How does a small protein cover a long, mostly greasy stretch of helices? That is the problem posed by our target, a WXG100 family type VII secretion target from Actinoallomurus. Its site mixes leucines, valines and alanines with aromatic rings and scattered polar groups, all of which a binder must accommodate.

Here is the target: MANVPAIDSIDANLPLISDAADYIRGVHNALVTEHDNLQQFLLKLKADWNSNASISYDDAQRNWDQAADQVYEVLRNLYVALGHVHNNYLMTDGALAKQWNG

And here is our starting minibinder, 81 residues in three helices: MDRAFLEKIRDQAKDAKETFRFQSREFEAAAAKNPEFKKPVDQFFKAFDKRIRLLEAVEDIPDADDDDFFDALADFIADDD

A model of the two together, with the target as the first chain:
Amino acid sequence: MANVPAIDSIDANLPLISDAADYIRGVHNALVTEHDNLQQFLLKLKADWNSNASISYDDAQRNWDQAADQVYEVLRNLYVALGHVHNNYLMTDGALAKQWNG
Amino acid sequence: MDRAFLEKIRDQAKDAKETFRFQSREFEAAAAKNPEFKKPVDQFFKAFDKRIRLLEAVEDIPDADDDDFFDALADFIADDD
Repeated sequence: MANVPAIDSIDANLPLISDAADYIRGVHNALVTEHDNLQQFLLKLKADWNSNASISYDDAQRNWDQAADQVYEVLRNLYVALGHVHNNYLMTDGALAKQWNG
Repeated sequence: MDRAFLEKIRDQAKDAKETFRFQSREFEAAAAKNPEFKKPVDQFFKAFDKRIRLLEAVEDIPDADDDDFFDALADFIADDD
């Protein structure tokens, strides 16, 4: 069983890990910004909401914002974790890989 | 990544995704009645679903092999283009 891609795959993946962390951080920041813009836009349409429903728009908006915040928290946890993995590989596998691969 | 951390992240991502979609159903129903709501809500959810599929790719790697995780992540980012 010759699964020997590990060292080359890790070296090829180090820039991808950093790029993925940056990508996810960019997505997180863009979604937070678009969420804020969407909230302001939806406030303009609040009167139409009240004419169509009996429940409080403020309660629905708060619940939706809280659920969205949970997603943003997961995205932040992921890109922070990818940053840690990237740094650990640079500090450990980079030195070890150079030692072994010469 | 630690396998325990990835499992926790996967559970949090699944719960956050399901809660967000449940709370958003009222906005989706209202937005379907009003074109000014529908476009920005649809665009936001479409972008959101693509990002949550990234976390679902993480969920689909049960033994936490780093090469499998990074390959799935790279494939997702390439397909997103």

Every structure and every change in binding I describe comes from computer prediction, with nothing measured at the bench. Each mutant is made from the best design so far, which I call the template. Swaps are always in the binder, and the partners a binder residue touches are always in the target.

## Mutant 1

We begin with Gln23His, Ala47Val, Asp66Ile and Asp67Thr. Gln23 rests against target Asn63, Trp64 and Ala67, Asp67 grazes Ile10, and the others have no regular partner. The set is predicted to be harmless, and the template stays. His23 keeps two partners but loses Trp64, while Val47 only brushes Glu34.

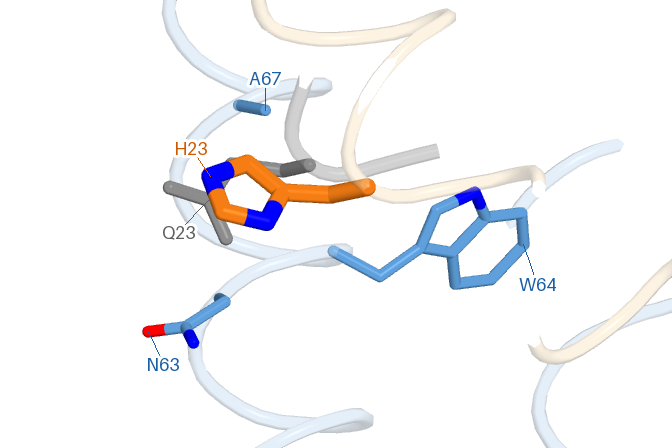
Gln23His beside target Asn63, Trp64 and Ala67, with the old side chain gray, the new one orange and target residues blue. Each close-up shows one of several predicted models, with close polar atoms joined by dashes; the text follows the consensus of the predictions, so the two can differ.

## Mutant 2

Now Gln23Leu alters that same glutamine, alongside Ala13Lys and Asp80Glu. Ala13 lightly touches target Val74, and Asp80 skims Tyr23. These swaps are predicted to be very harmful. No reliable bound arrangement emerges, so we can only guess why: perhaps a long, charged lysine fits poorly beside target Val74.

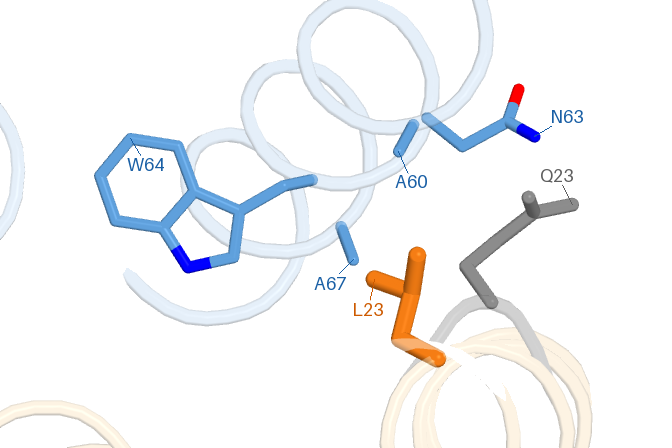
Gln23Leu with target Ala60, Asn63, Trp64 and Ala67.

## Mutant 3

Take Phe20Leu, Gln23Met, Leu55Val and Ala74Leu. Phe20 lies on target Trp64 and Ala68, Gln23 shares that tryptophan, Leu55 meets Val74, and Ala74 meets Leu16. The predicted effect is severely harmful. The binder shifts, Leu20 trades Ala68 for Ala67, and Val55 hardly reaches the target. Shrinking two hydrophobic side chains may leave the interface underfilled.

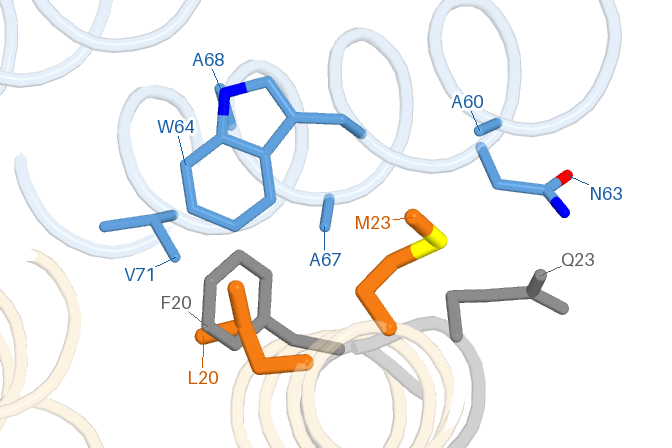
Gln23Met and Phe20Leu near target Asn63, Trp64, Ala67 and Ala68.

## Mutant 4

Phe20Lys and Ser24Glu change two neighbors of target Trp64, one packed against it and one hydrogen-bonded to it. The pair is predicted to be very harmful, and no dependable complex appears. Burying charged groups against a largely nonpolar patch probably costs too much, since they must shed their water.

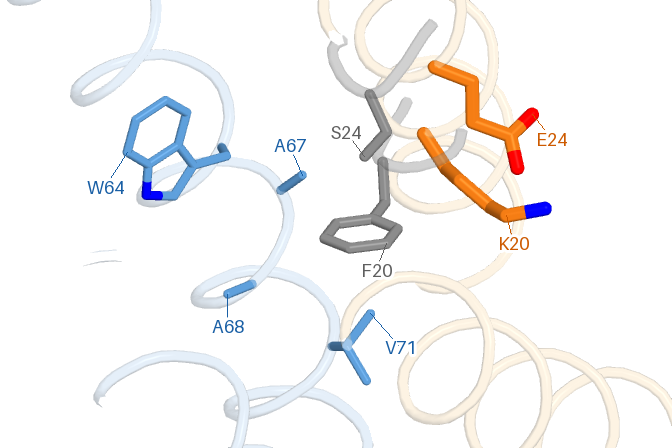
Phe20Lys and Ser24Glu with target Trp64, Ala67, Ala68 and Val71.

## Mutant 5

Next come Glu26Asn, Asn34His and Phe70Ile. Glu26 has no lasting partner, Asn34 grazes target Asp48, and Phe70 sits on Val85. Together they are predicted to be helpful, and all three enter the template. His34, in a loop, now meets target Trp49, Ile70 settles against Leu16 and Ile17, and Asn26 brushes Ala60. Better packing at either end of the site could be responsible.

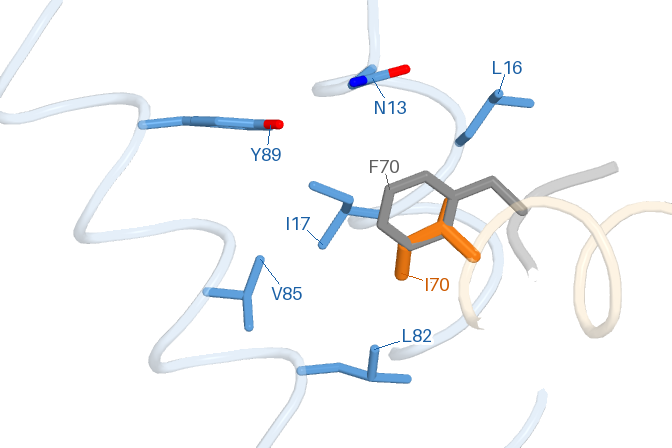
Phe70Ile among target Leu16, Ile17 and Val85.

## Mutant 6

Consider Asn26Glu, Ala31Pro, Glu36Lys and Ile77Phe. Asn26 and Ala31 skim target Ala60 and Tyr57 respectively, Glu36 hydrogen-bonds to Trp49, and Ile77 covers Ala20 and Tyr23. This combination is predicted to be harmful. Lys36 exchanges the hydrogen bond for contact with Leu45, while Phe77 keeps the same partners. The lost bond may matter, as may putting proline, a helix breaker, into helix 1.

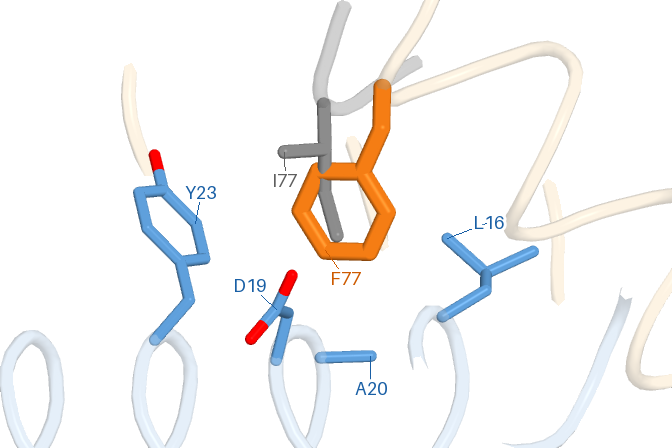
Ile77Phe beside target Ala20 and Tyr23.

## Mutant 7

Here we have Arg51Ala, Ile70Ala, Asp75Lys and Asp80Leu. Arg51 lies across target Val27 and Leu31 and forms a salt bridge with Glu34. Ile70 touches Leu16 and Ile17, Asp75 is unpartnered, and Asp80 hydrogen-bonds to Tyr23.

The swaps are predicted to be helpful, giving us a new template. Ala51 just reaches a cluster of target valines and leucines, Ala70 meets Val85, Lys75 grazes Leu16, and Leu80 leans on Tyr23. Removing a bulky charge from greasy surroundings may outweigh the salt bridge, though the four effects cannot be separated.

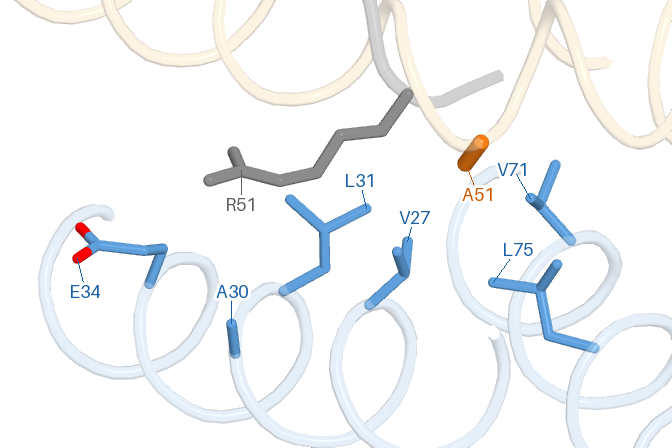
Arg51Ala amid target Val27, Leu31, Glu34, Val71 and Leu75.

## Mutant 8

What about Phe20Gln with Phe37Trp? Phe20 now contacts target Trp64, Ala67, Ala68 and Val71, and Phe37 occupies a patch including Leu42, Leu45 and Trp49. In prediction, the pair is harmful. Trp37 retains most partners, but Gln20 holds none, and binder Ser24 loses its hydrogen bond. That points toward the missing ring at position 20.

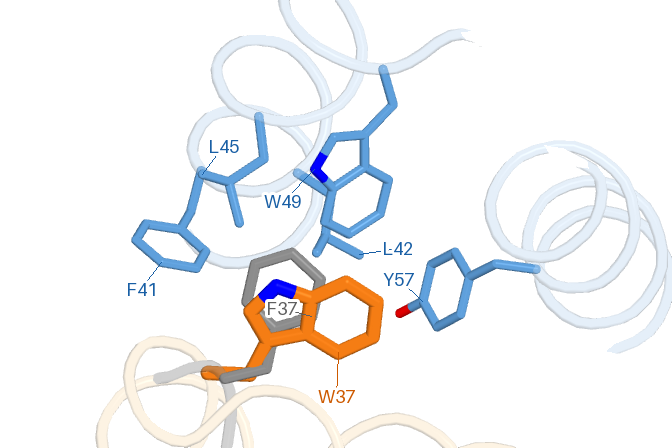
Phe37Trp near target Phe41, Leu42, Leu45 and Trp49, with the old binder overlaid on the new pose.

## Mutant 9

This mutant combines Ala16Met, Phe20Tyr and Glu36Arg. Ala16 sits against target Gln70 and Val71, Phe20 has its four partners, and Glu36 touches Leu45. It is predicted to be harmful. Tyr20 keeps only Trp64, Met16 keeps only Val71, and Arg36 scarcely reaches Phe41. The added hydroxyl or the longer methionine may crowd a close fit.

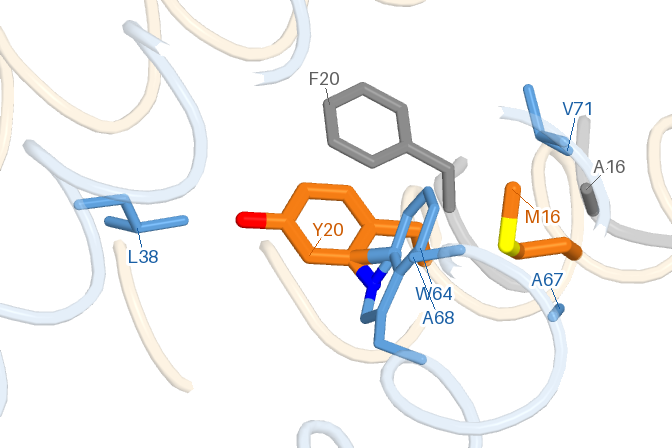
Ala16Met and Phe20Tyr near target Trp64, Ala67 and Val71, with the old binder overlaid on the new pose.

## Mutant 10

Phe20Lys returns with Ala30Leu and Phe44Tyr. Ala30 touches target Tyr57, while Phe44 meets Glu34, His35 and Leu38 and shares Trp64 with Phe20. The trio is predicted to be harmful. Tyr44 gains hydrogen bonds to target Trp64 and Tyr72, and Leu30 finds Leu45, but Lys20 disengages. The new bonds apparently cannot repay the lost packing.

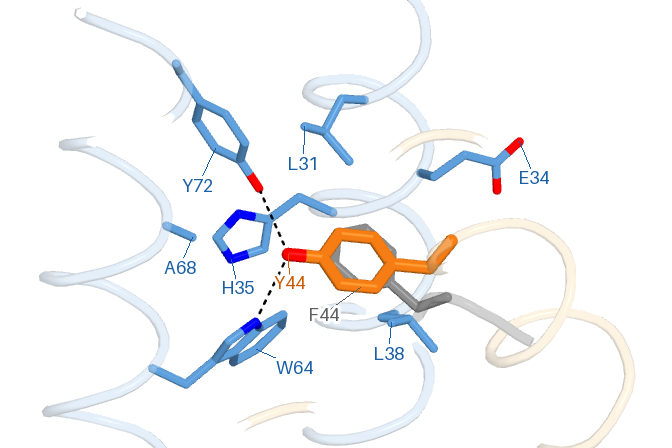
Phe44Tyr with target Glu34, His35, Leu38, Trp64 and Tyr72.

## Mutant 11

Over on helix 3, we have Asp71Asn and Ile77Val. Asp71 hydrogen-bonds to target Asn13, and Ile77 contacts Ala20, Tyr23 and Ile24. The predicted result is harmless, with no real gain, so neither is kept. Asn71 preserves the bond and Val77 all three partners, which plausibly explains the tolerance.

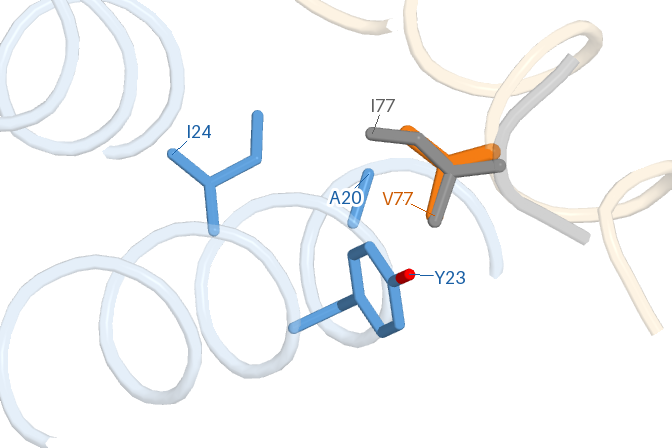
Ile77Val against target Ala20, Tyr23 and Ile24.

## Mutant 12

Phe27Val and Ala30Leu redistribute bulk along helix 1. Phe27 lies against target Tyr57, Gln61 and Trp64, and Ala30 also touches Tyr57. This pair is predicted to be helpful, and both join the template. Val27 keeps only Trp64, Leu30 reaches Leu45 and Trp49, and binder Phe20 adds target Leu31. Leucine's longer reach into a hydrophobic patch is a likely contributor; in mutant 10, its companions may have masked any benefit.

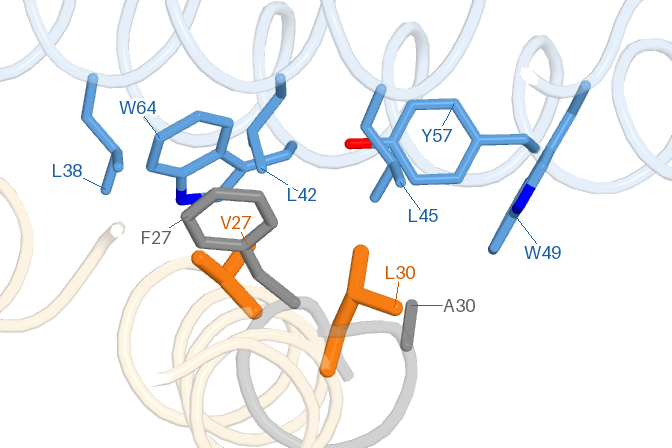
Phe27Val and Ala30Leu near target Leu45, Trp49, Tyr57 and Trp64, with the old binder overlaid on the new pose.

## Mutant 13

Now try His34Leu, Phe37Gln and Leu54Val. His34 touches target Leu45; Phe37 covers Phe41, Leu42 and Leu45; Leu54 spans Tyr23, Ile24, Val27 and Leu75. The changes are predicted to be harmless, leaving the template as it is. Gln37 nearly lets go and Val54 keeps just Ile24 and Leu75, but Leu34 covers Phe41 and Leu45, perhaps compensating for the missing ring.

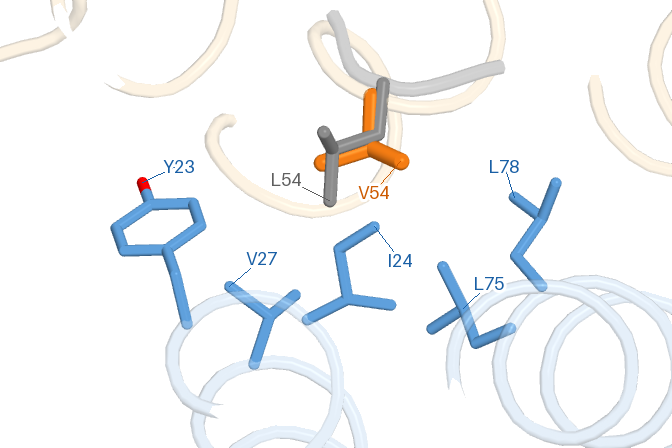
Leu54Val among target Tyr23, Ile24, Val27 and Leu75.

## Mutant 14

Ala51Asp comes with Asp71Asn. Ala51 lightly contacts target Val27, Leu31, Val71 and Leu75, and Asp71 bonds to Asn13. The prediction is strongly harmful. Asn71 keeps its bond, as in mutant 11, where it is tolerated. Suspicion therefore falls on Asp51, which presses a charged side chain against target Leu31 and Val71, neither of which can stabilize it.

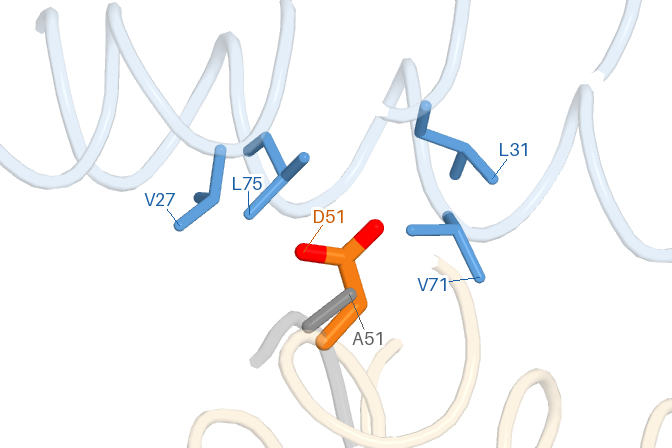
Ala51Asp facing target Val27, Leu31, Val71 and Leu75.

## Mutant 15

The swaps here are Phe20Lys, Gln43Ser, Phe44Tyr and Ala47Leu. Both phenylalanines contact target Leu31 and Trp64, among others, while Gln43 and Ala47 share Glu34. They are predicted to be harmful as a group. Tyr44 again makes its hydrogen bonds and Leu47 holds its partners, but Ser43 loses contact and Lys20 retains only Trp64. Position 20 is again the likeliest cause.

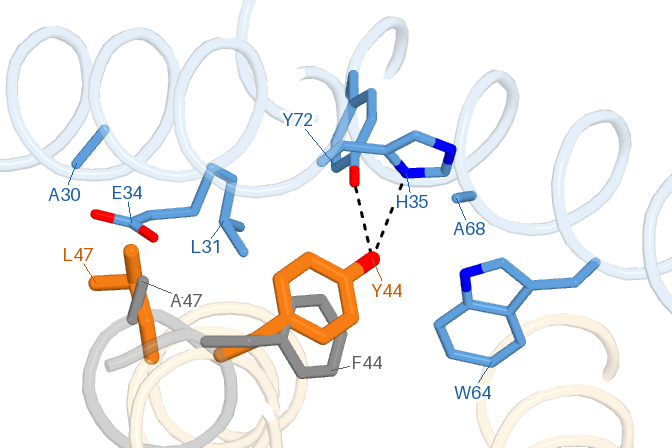
Phe44Tyr and Ala47Leu with target Leu31, Glu34, Trp64 and Tyr72.

## Mutant 16

Phe5Val, Phe37Leu and Ile77Val each trim a side chain. Phe5 rests on target Asn77 and Ala81, Phe37 on the Phe41 patch, and Ile77 on Ala20, Tyr23 and Ile24. The trimming is predicted to be harmful. Leu37 keeps its partners, Val77 drops Ile24, and Val5 falls out of contact. Since positions 37 and 77 have tolerated change, I suspect position 5.

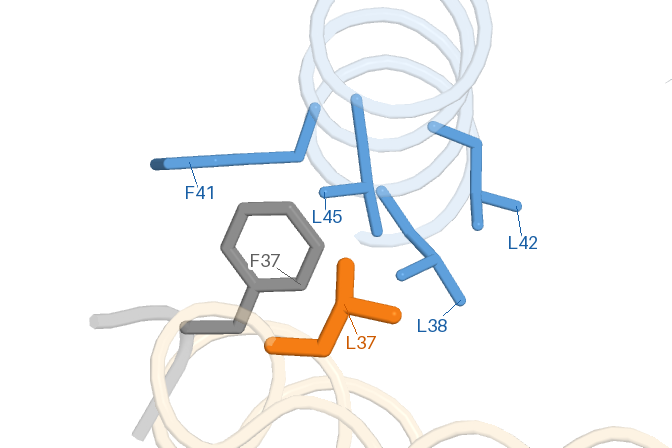
Phe37Leu beside target Leu38, Phe41, Leu42 and Leu45.

## Mutant 17

Look now at Phe5Met, Gln23Arg and Phe44Thr. Phe5 touches target Asn77 and Ala81, Gln23 lies along Asn63, Trp64 and Ala67, and Phe44 spans Leu31, Glu34, His35, Leu38 and Trp64. A harmful effect is predicted. Arg23 hydrogen-bonds to target Gln66 and the Asn63 backbone, but Thr44 keeps only Leu38 and Trp64, and Met5 only Ala81. The lost aromatic surface probably outweighs those bonds.

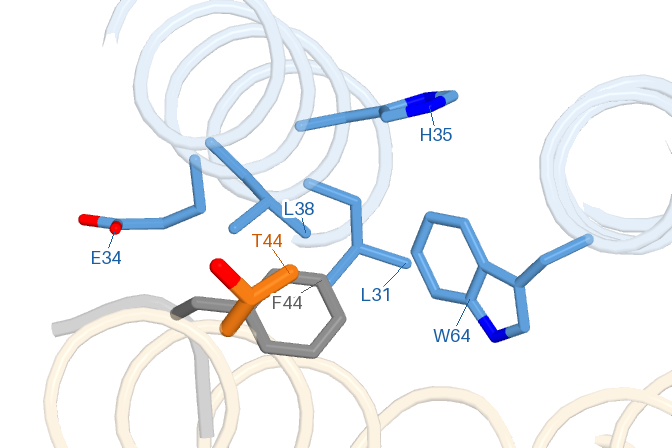
Phe44Thr amid target Leu31, Glu34, His35, Leu38 and Trp64.

## Mutant 18

We turn to Phe5Asn, Lys75Arg and Ile77His. Phe5 covers target Asn77 and Ala81, Lys75 skims Asn13 and Leu16, and Ile77 meets Ala20, Tyr23 and Ile24. This set is predicted to be very harmful. Asn5 only grazes Ala81, Arg75 has no partner, and His77 trades Ile24 for Asp19. Making two hydrophobic contact points polar is a plausible reason.

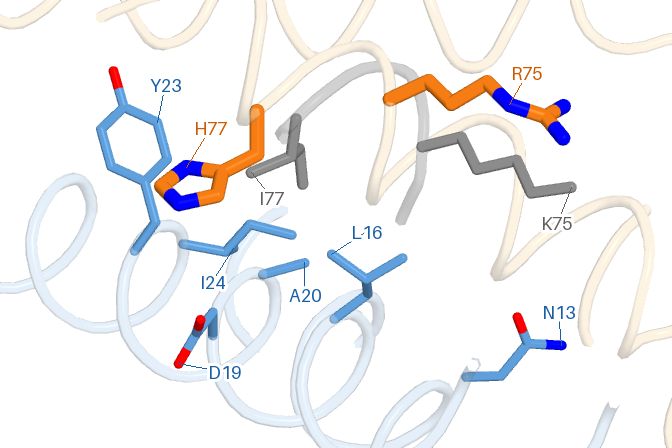
Ile77His and Lys75Arg near target Leu16, Asp19, Ala20, Tyr23 and Ile24.

## Mutant 19

Gln12Ala accompanies Val27Phe, which restores the original ring. Gln12 brushes target Glu73, Val74 and Asn77, and Val27 touches Trp64. The pair is predicted to be harmless, and the template stands. Ala12 still grazes Val74, and Phe27 adds Leu42. Position 27 seems to accept either size, hinting that Leu30 matters more in mutant 12.

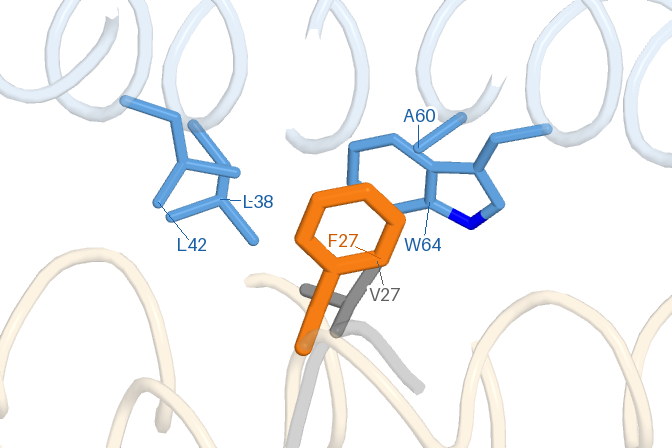
Val27Phe with target Leu38, Leu42, Ala60 and Trp64.

## What the target wants

The best design is mutant 12, predicted to bind far better than the start: MDRAFLEKIRDQAKDAKETFRFQSRNVEALAAKHPEFKKPVDQFFKAFDKAIRLLEAVEDIPDADDDDFADALAKFIADLD

It carries Glu26Asn, Phe27Val, Ala30Leu, Asn34His, Arg51Ala, Phe70Ala, Asp75Lys and Asp80Leu.

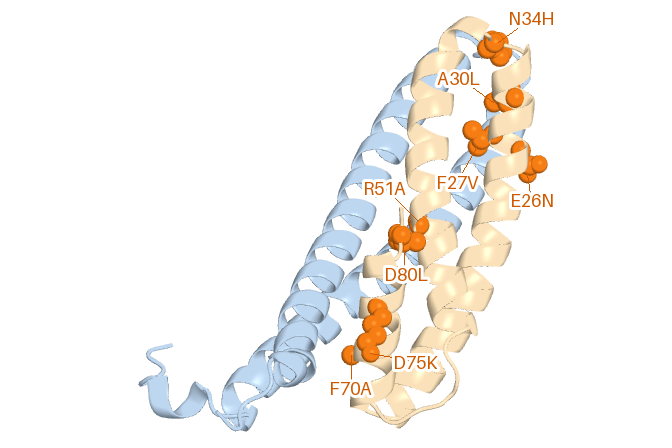
The final complex, with the target pale blue, the binder pale orange and side chains that differ from the start as orange spheres.

Because the swaps come in groups, each lesson is an inference. The predictions favor a hydrophobic center, with binder Phe20 and Phe44 around target Leu31 and Trp64, supported by a hydrogen bond from binder Ser24. Every mutant replacing Phe20 fares worse, even with leucine or tyrosine.

Farther out on the binder, they favor phenylalanine at 5, leucine at 30 reaching target Leu45 and Trp49, a small nonpolar residue at 51, and isoleucine or valine at 77. Position 27 takes valine or phenylalanine, and 37 can turn polar, at least with leucine at 34.

They disfavor charge at binder positions 20 and 51, polar replacements at 5 and 77, and possibly proline at 31. Above all, they favor keeping well-fitted nonpolar packing over trading it for extra hydrogen bonds.